# Nanobody variants against an HTH cro/C1-type domain

A tyrosine on a helix, with two glycines close by in the sequence, was the landmark of this site on the target, an HTH cro/C1-type domain-containing protein. All structures and binding changes described here came from computation, not experiment.

Target sequence: MDSKRSLAENLRKNIYDLGMTQATYAKEIGIPITTLQYAISGNGSVSLNTLDKIAYGAGIDPWELIRPSESK

Starting nanobody: QVQLQESGGGLVQPGGSLRLSCAASGFTIKDYVMYWVRQAPEKGLEWVSTIGVLGGITYYKDSVKGRFTVSRDNAKNTLYLQMNSLKPEDAAQYYCARIDFEDSGDNYRGQGTQVTVSS

Backbone model:
Amino acid sequence: MDSKRSLAENLRKNIYDLGMTQATYAKEIGIPITTLQYAISGNGSVSLNTLDKIAYGAGIDPWELIRPSESK
Amino acid sequence: QVQLQESGGGLVQPGGSLRLSCAASGFTIKDYVMYWVRQAPEKGLEWVSTIGVLGGITYYKDSVKGRFTVSRDNAKNTLYLQMNSLKPEDAAQYYCARIDFEDSGDNYRGQGTQVTVSS
């Protein structure tokens, strides 16, 4: 799995768990909704600055956003 | 000029409570994700809590979950951290922060407020 799909999956799960619209979530984490929608799509790469912005706004370590799911 | 001023620190016994305040000037916090971070002598700067722009999302370091509550009062341009059930490992200089990932990595924080926990 590439890092773009892992980010998209983590963001979709986080939004679902919070029960928010994409617009409200984007506002809360301090990014434009178009940036969020691009990241959720999994179809492109995000810059390291964008990844950090998303991670800090979402309370997630940037490495956790791009790391594949860990099996234990 | 962006300025942040932390207050409310002090000496408490283990299990005690403190409420930290962070007064902002030169900008309005209502447009920004805000953070609490802390620094102890044996650790570098450590993230503690995050509060979203609207205040509907809050995040906490695992070791403080259930004990600390971050909040914001946009009308007073002030950020708060309610700290309950304090432990010796919580002793640190506490800072509020606005982290701006687009400005050359510069972060805005104040002078901090000292929290000391002693038996």
């Amino acid at each position: 799995m590439d890092s773009k799909r892992s980010l998209a999956e983590n963001l979709r799960k986080n939004i679902y768990d919070l029960g928010m619209t994409q617009a409200t979530y984007a506002k809360e984490i301090g990014i434009p909704i178009t940036t969020l929608q691009y990241a959720i799509s999994g179809n492109g790469s995000v810059s390291l600055n964008t990844l950090d912005k998303i991670a800090y706004g979402a309370g997630i370590d940037p490495w956790e956003l791009i790391r594949p799911s860990e099996s234990k | 000029q962006v300025q942040l001023q932390e207050s409310g620190g002090g000496l408490v016994q283990p299990g005690g409570s403190l409420r930290l305040s962070c007064a902002a000037s030169g900008f309005t916090i209502k447009d920004y994700v805000m953070y609490w971070v802390r620094q102890a002598p044996e650790k570098g700067l450590e993230w503690v809590s995050t509060i979203g722009v609207l205040g509907g999302i809050t995040y906490y370091k695992d070791s403080v979950k259930g004990r600390f509550t971050v909040s914001r009062d946009n009308a007073k341009n002030t950020l708060y951290l309610q700290m309950n059930s304090l432990k010796p490992e919580d002793a640190a200089q506490y800072y509020c922060a606005r982290i701006d990932f687009e400005d050359s990595g510069d972060n805005y924080r104040g002078q901090g407020t000292q929290v000391t926990v002693s038996s």

Numbering ran sequentially along each chain, without an antibody scheme. Initially, the binder's CDR2 gathered around target E28, while binder Y35 and F101 lay against that tyrosine, Y56. Each variant was built on and compared with the baseline, the best design up to then.

## 1. Y35T+G55S+G56P

The Y35T+G55S+G56P variant and the baseline were predicted to bind about equally. Shortening binder Y35 removed its contact with target Y56, but the pose shifted and binder W47 and T50 reached that tyrosine, perhaps compensating. In CDR2, a backbone hydrogen bond to target E28 passed from position 56 to 55. The edits were not kept.

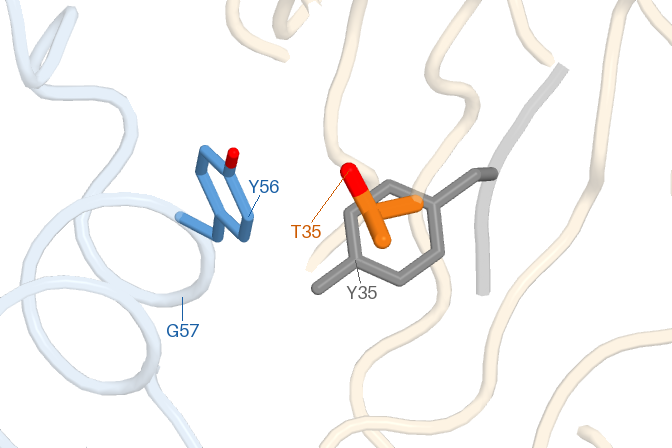
Y35T is shown with the old side chain gray, the new one orange, and target Y56 and G57 blue. Only one of the repeated predictions is pictured each time, with dashes for its possible hydrogen bonds; some don't hold up in repeat predictions, and the text doesn't count them.

## 2. Y35M+E102D

The predicted outcome for Y35M+E102D, relative to the baseline, was a wash. Methionine in CDR1 lost steady contact with target Y56, suggesting that binder Y35 was dispensable in this pose. Either acid at CDR3 position 102 only grazed target K53. The baseline stood.

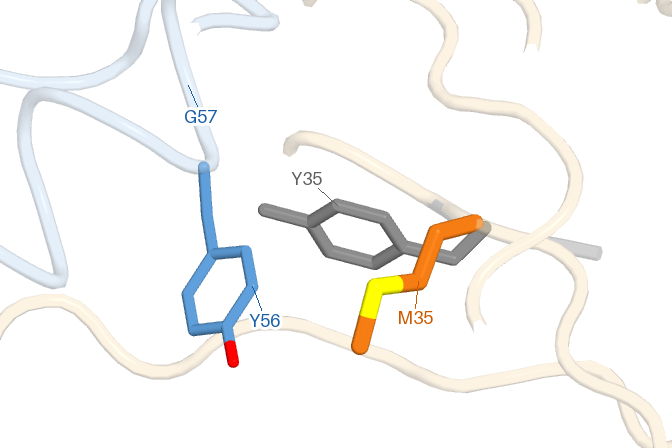
Y35M is shown beside target Y56 and G57.

## 3. V53G+F101Q

V53G+F101Q greatly improved predicted binding and became the baseline. Glycine in CDR2 kept the backbone-to-backbone hydrogen bond with target E28, while glutamine in CDR3 gave up the ring's contacts with target D52, K53 and Y56. The binder shifted, bringing framework V37 and W47 against target Y56. That reseating may explain the gain, though neither edit was tested alone.

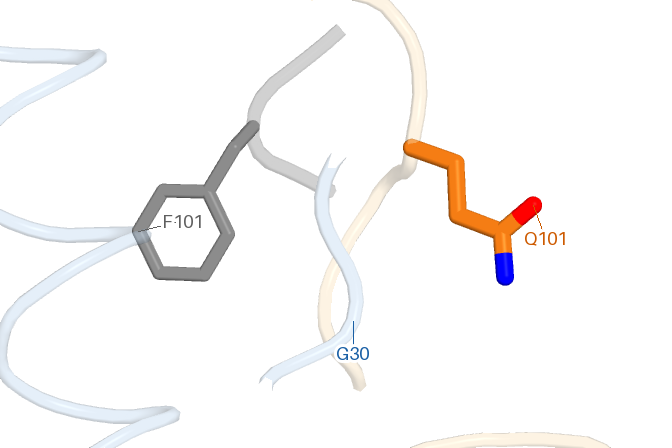
F101Q is shown near target G30, with the old binder laid onto the new pose.

## 4. G53A+I57T+D103S

The G53A+I57T+D103S variant was predicted to bind tighter than the baseline and replaced it. Alanine added packing against target E28 while preserving the backbone bond, whereas threonine largely withdrew from E28. In CDR3, serine traded hydrogen bonds with target T35 and T50 for a backbone bond to target K53. Binder W47 also reached target D61. The credit could not be divided among the edits.

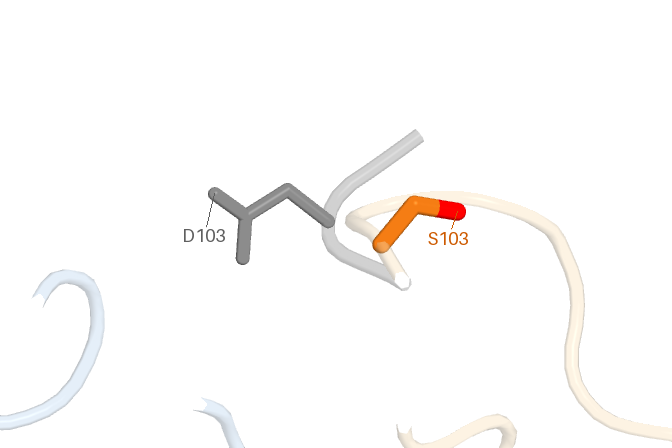
D103S is shown with the old binder laid onto the new pose.

## 5. A53P+D100P+G105A

The computed result for A53P+D100P+G105A was a large loss against the baseline, with no reliable placement of the binder. All three original residues had made backbone hydrogen bonds, A53 to target E28 and the others to target K53. Proline lacks an amide hydrogen and restricts the backbone, so it may have disrupted this arrangement.

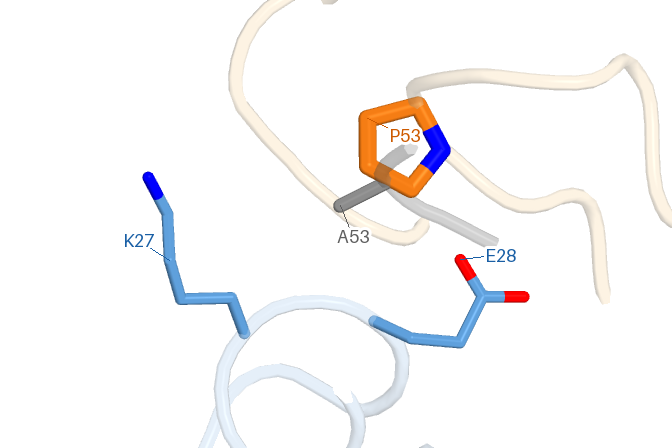
A53P is overlaid on the earlier pose beside target K27 and E28.

## 6. Y35D+Y59N+S104D

Y35D+Y59N+S104D sharply weakened predicted binding and was dropped. Binder Y35 had rested on target Y56, and binder Y59 on target G59. Putting a charge where an aromatic ring had packed could have been costly, but the variant's pose was too uncertain to tell.

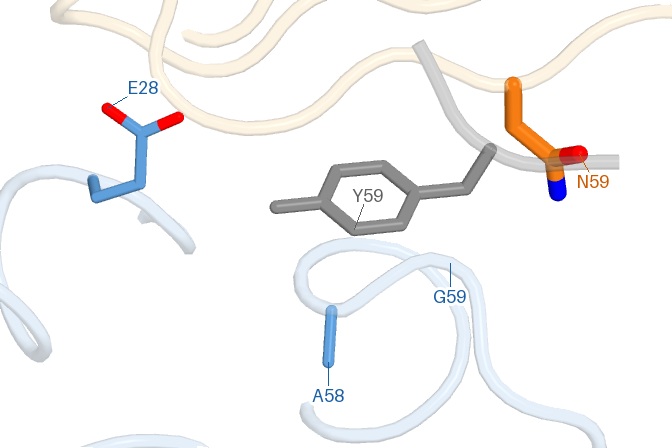
Y59N is shown with target E28, A58 and G59.

## 7. T50L+A53W+E102H

The T50L+A53W+E102H variant was expected to bind far more weakly than the baseline and had no dependable pose. Leucine lacked the hydroxyl with which binder T50 had bonded to the backbone of target Y56, and tryptophan may have been too bulky beside target E28. Binder E102 had only brushed target P32.

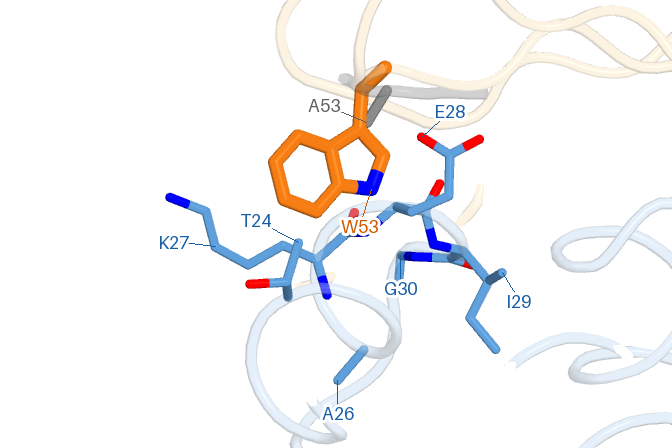
A53W is overlaid on the earlier pose near target K27, E28 and I29.

## 8. Y35F+T50Q+L54S

For Y35F+T50Q+L54S, the modelled outcome was a heavy loss, leaving the pose unresolved and the baseline unchanged. Binder T50 had fitted against target G57 and G59, where glutamine may have been too long. Serine offered less surface than L54 had presented to target T24, K27 and E28, while phenylalanine removed only a hydroxyl from the ring beside target Y56.

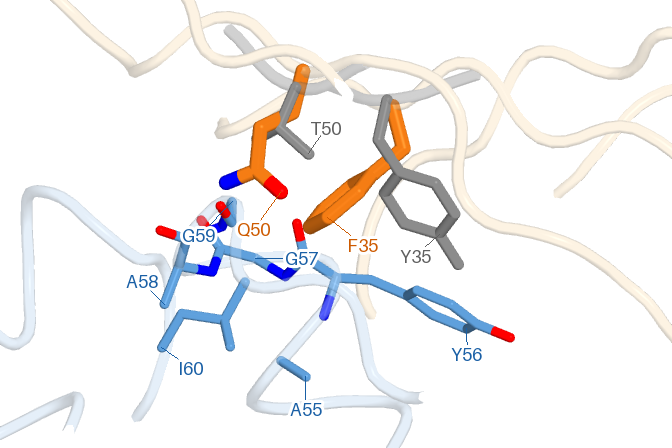
T50Q and Y35F are overlaid on the earlier pose near target Y56, G57 and G59.

## 9. V33Y+A53K+G105D

V33Y+A53K+G105D severely weakened computed binding and was discarded. Each edit enlarged a small contact residue: V33 had met target I29 and G57, A53 target E28, and G105 target K53. Crowding was a plausible cause, although no trustworthy pose emerged to confirm it.

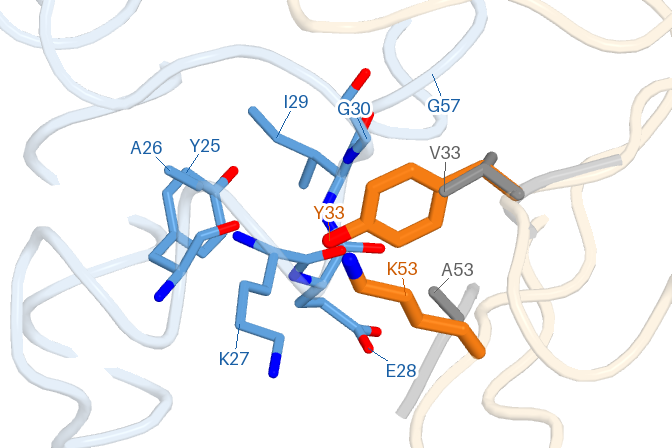
V33Y and A53K are overlaid on the earlier pose near target E28, I29 and G57.

## 10. V33Y+I99L

The V33Y+I99L variant was predicted to bind much more weakly than the baseline and could not be placed reliably. Binder V33 and I99 had both lain against target G57, where the absence of a side chain allowed a close approach. A second loss involving V33Y hinted at limited room, without clearing I99L.

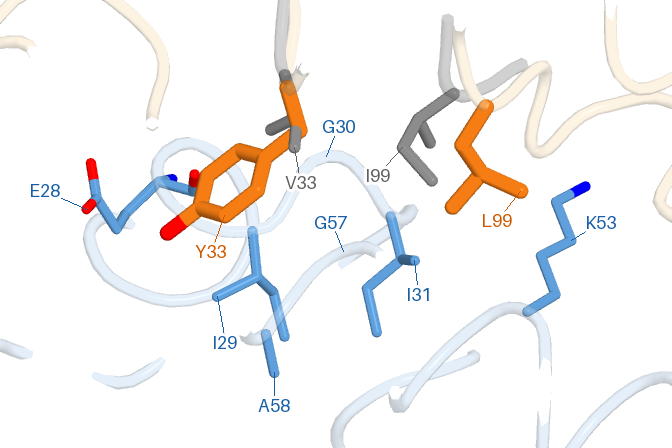
V33Y and I99L are overlaid on the earlier pose near target I29, G30 and G57.

## 11. Y35L+L54N+S104D

The predicted outcome for Y35L+L54N+S104D was a steep loss, so the baseline stayed. The edits removed the ring beside target Y56, made the leucine along target K27 and E28 polar, and added an acid near target K53. Lost nonpolar packing may have mattered, but the new contacts were undetermined.

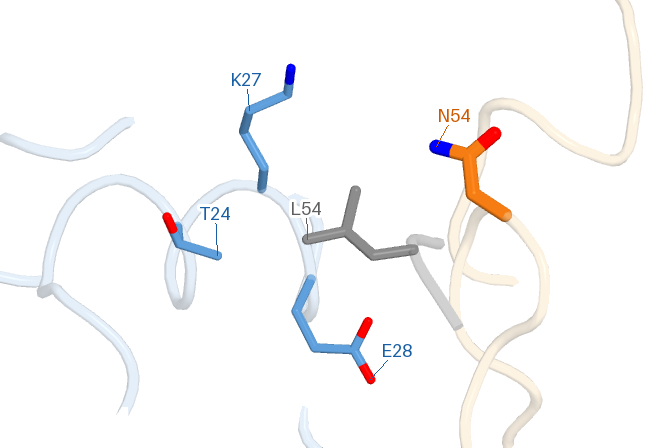
L54N is overlaid on the earlier pose beside target T24, K27 and E28.

## 12. G52F+T57R+N107D

G52F+T57R+N107D weakened predicted binding and was not kept. Phenylalanine reached target E28, I29 and A58, arginine met target L18, and aspartate formed a salt bridge with target K53. However, binder A53 lost its packing and backbone-to-backbone pairing with target E28, making a different backbone bond instead. Disturbing CDR2 may have outweighed the added contacts.

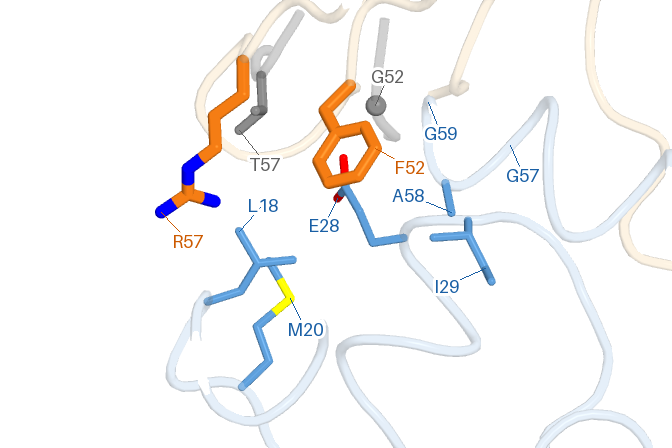
G52F and T57R are shown with target L18, E28, I29 and A58.

## 13. G55I+T57I+Q101F

The G55I+T57I+Q101F variant was modelled as binding tighter and became the baseline. Binder I55 and I57 covered target M20 and L18 respectively, and both made backbone hydrogen bonds to target E28, as did binder G56. Where glutamine had skimmed the surface, F101 settled among target I31, P32, K53 and I54, a different seat from its starting one. Better hydrophobic coverage by the two loops probably contributed.

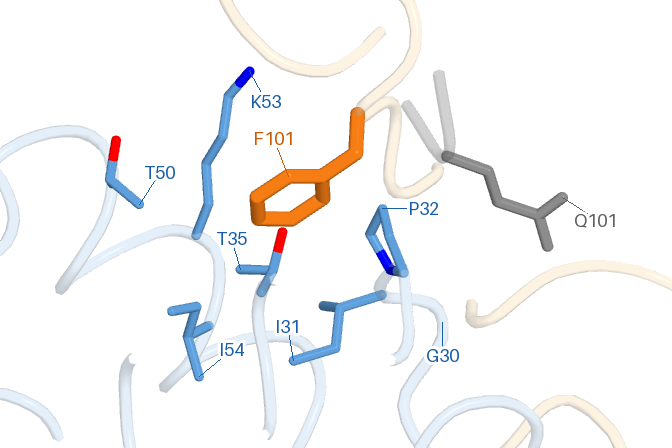
Q101F is shown among target I31, P32, K53 and I54, with the old binder laid onto the new pose.

## 14. D100G+N107L

Against the baseline, the computed result for D100G+N107L was a large loss, with no credible pose. Both CDR3 residues had engaged target K53, D100 through a backbone hydrogen bond and N107 through packing. Glycine may have loosened the loop, and leucine may have suited the lysine's charged end poorly.

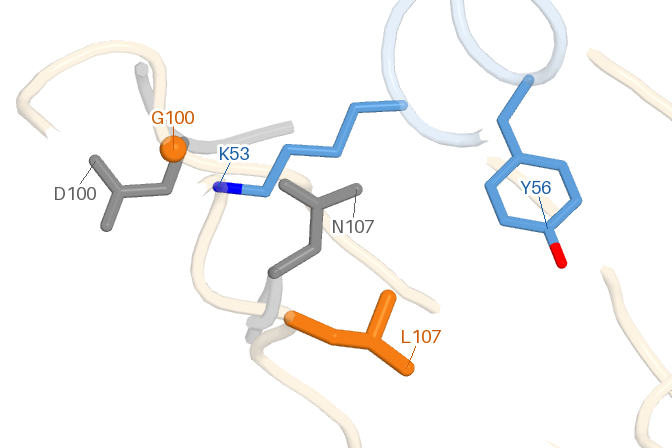
N107L and D100G are overlaid on the earlier pose beside target K53 and Y56.

## 15. Y59N+S104Y+N107Q

Y59N+S104Y+N107Q improved predicted binding and was carried forward. Binder N59 kept contact with target G59 but not A58, Q107 stayed against target K53, and Y104 found no steady partner. Elsewhere, binder W47 gained target P62 and F101 gained target T50, while CDR3 backbone bonds to target K53 were lost. These mixed changes did not clearly explain the gain.

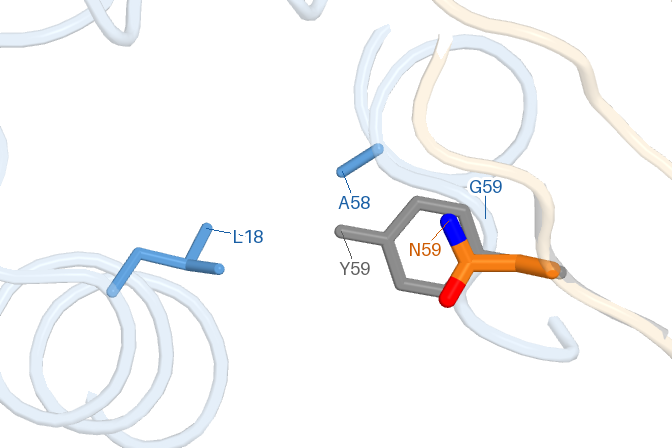
Y59N is shown with target L18, A58 and G59.

## 16. N59L+F101Y+S103R

The N59L+F101Y+S103R variant was predicted to bind far more weakly than the baseline, and its pose was uncertain. Tyrosine added a hydroxyl to a ring in largely nonpolar surroundings, arginine brought positive charge near target K53, and leucine replaced the amide beside target G59. Any of these could have been responsible.

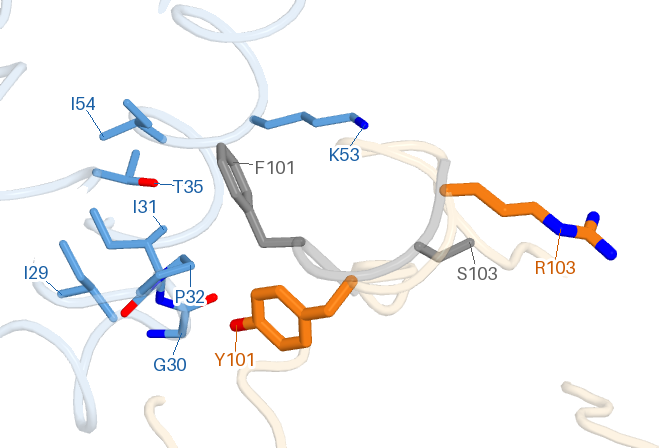
F101Y and S103R are overlaid on the earlier pose near target I31, P32, K53 and I54.

## What the predictions favored

Variant 15 was the best design, with far better predicted binding than the start, from which it differed by V53A+G55I+Y59N+D103S+S104Y+N107Q.

Final sequence: QVQLQESGGGLVQPGGSLRLSCAASGFTIKDYVMYWVRQAPEKGLEWVSTIGALIGITNYKDSVKGRFTVSRDNAKNTLYLQMNSLKPEDAAQYYCARIDFESYGDQYRGQGTQVTVSS

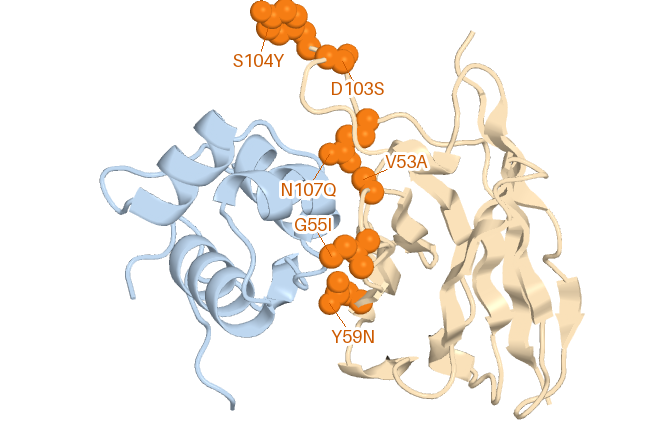
The final complex is shown with the target pale blue, the binder pale orange, and side chains differing from the start as orange spheres.

The predictions favored a binder that held three neighboring patches. Around target Y56 and G57, the binder used aromatic W47 and Y35, branched V33 and I99, and the small hydroxyl-bearing T50. At target E28, it relied on backbone hydrogen bonds along CDR2, with a small residue at 53 and hydrophobic L54, I55 and I57 extending over target K27, M20 and L18. In CDR3, phenylalanine at 101 covered the patch around target I31 and I54, while an amide at 107 lay against target K53.

Variants fared poorly in the predictions when they included bulk at binder positions 33, 50, 52 or 53, proline at 53 or 100, glycine at 100, a polar residue at 54, or tyrosine at 101. Because every edit came with others, these cautions applied to combinations rather than to proven single causes.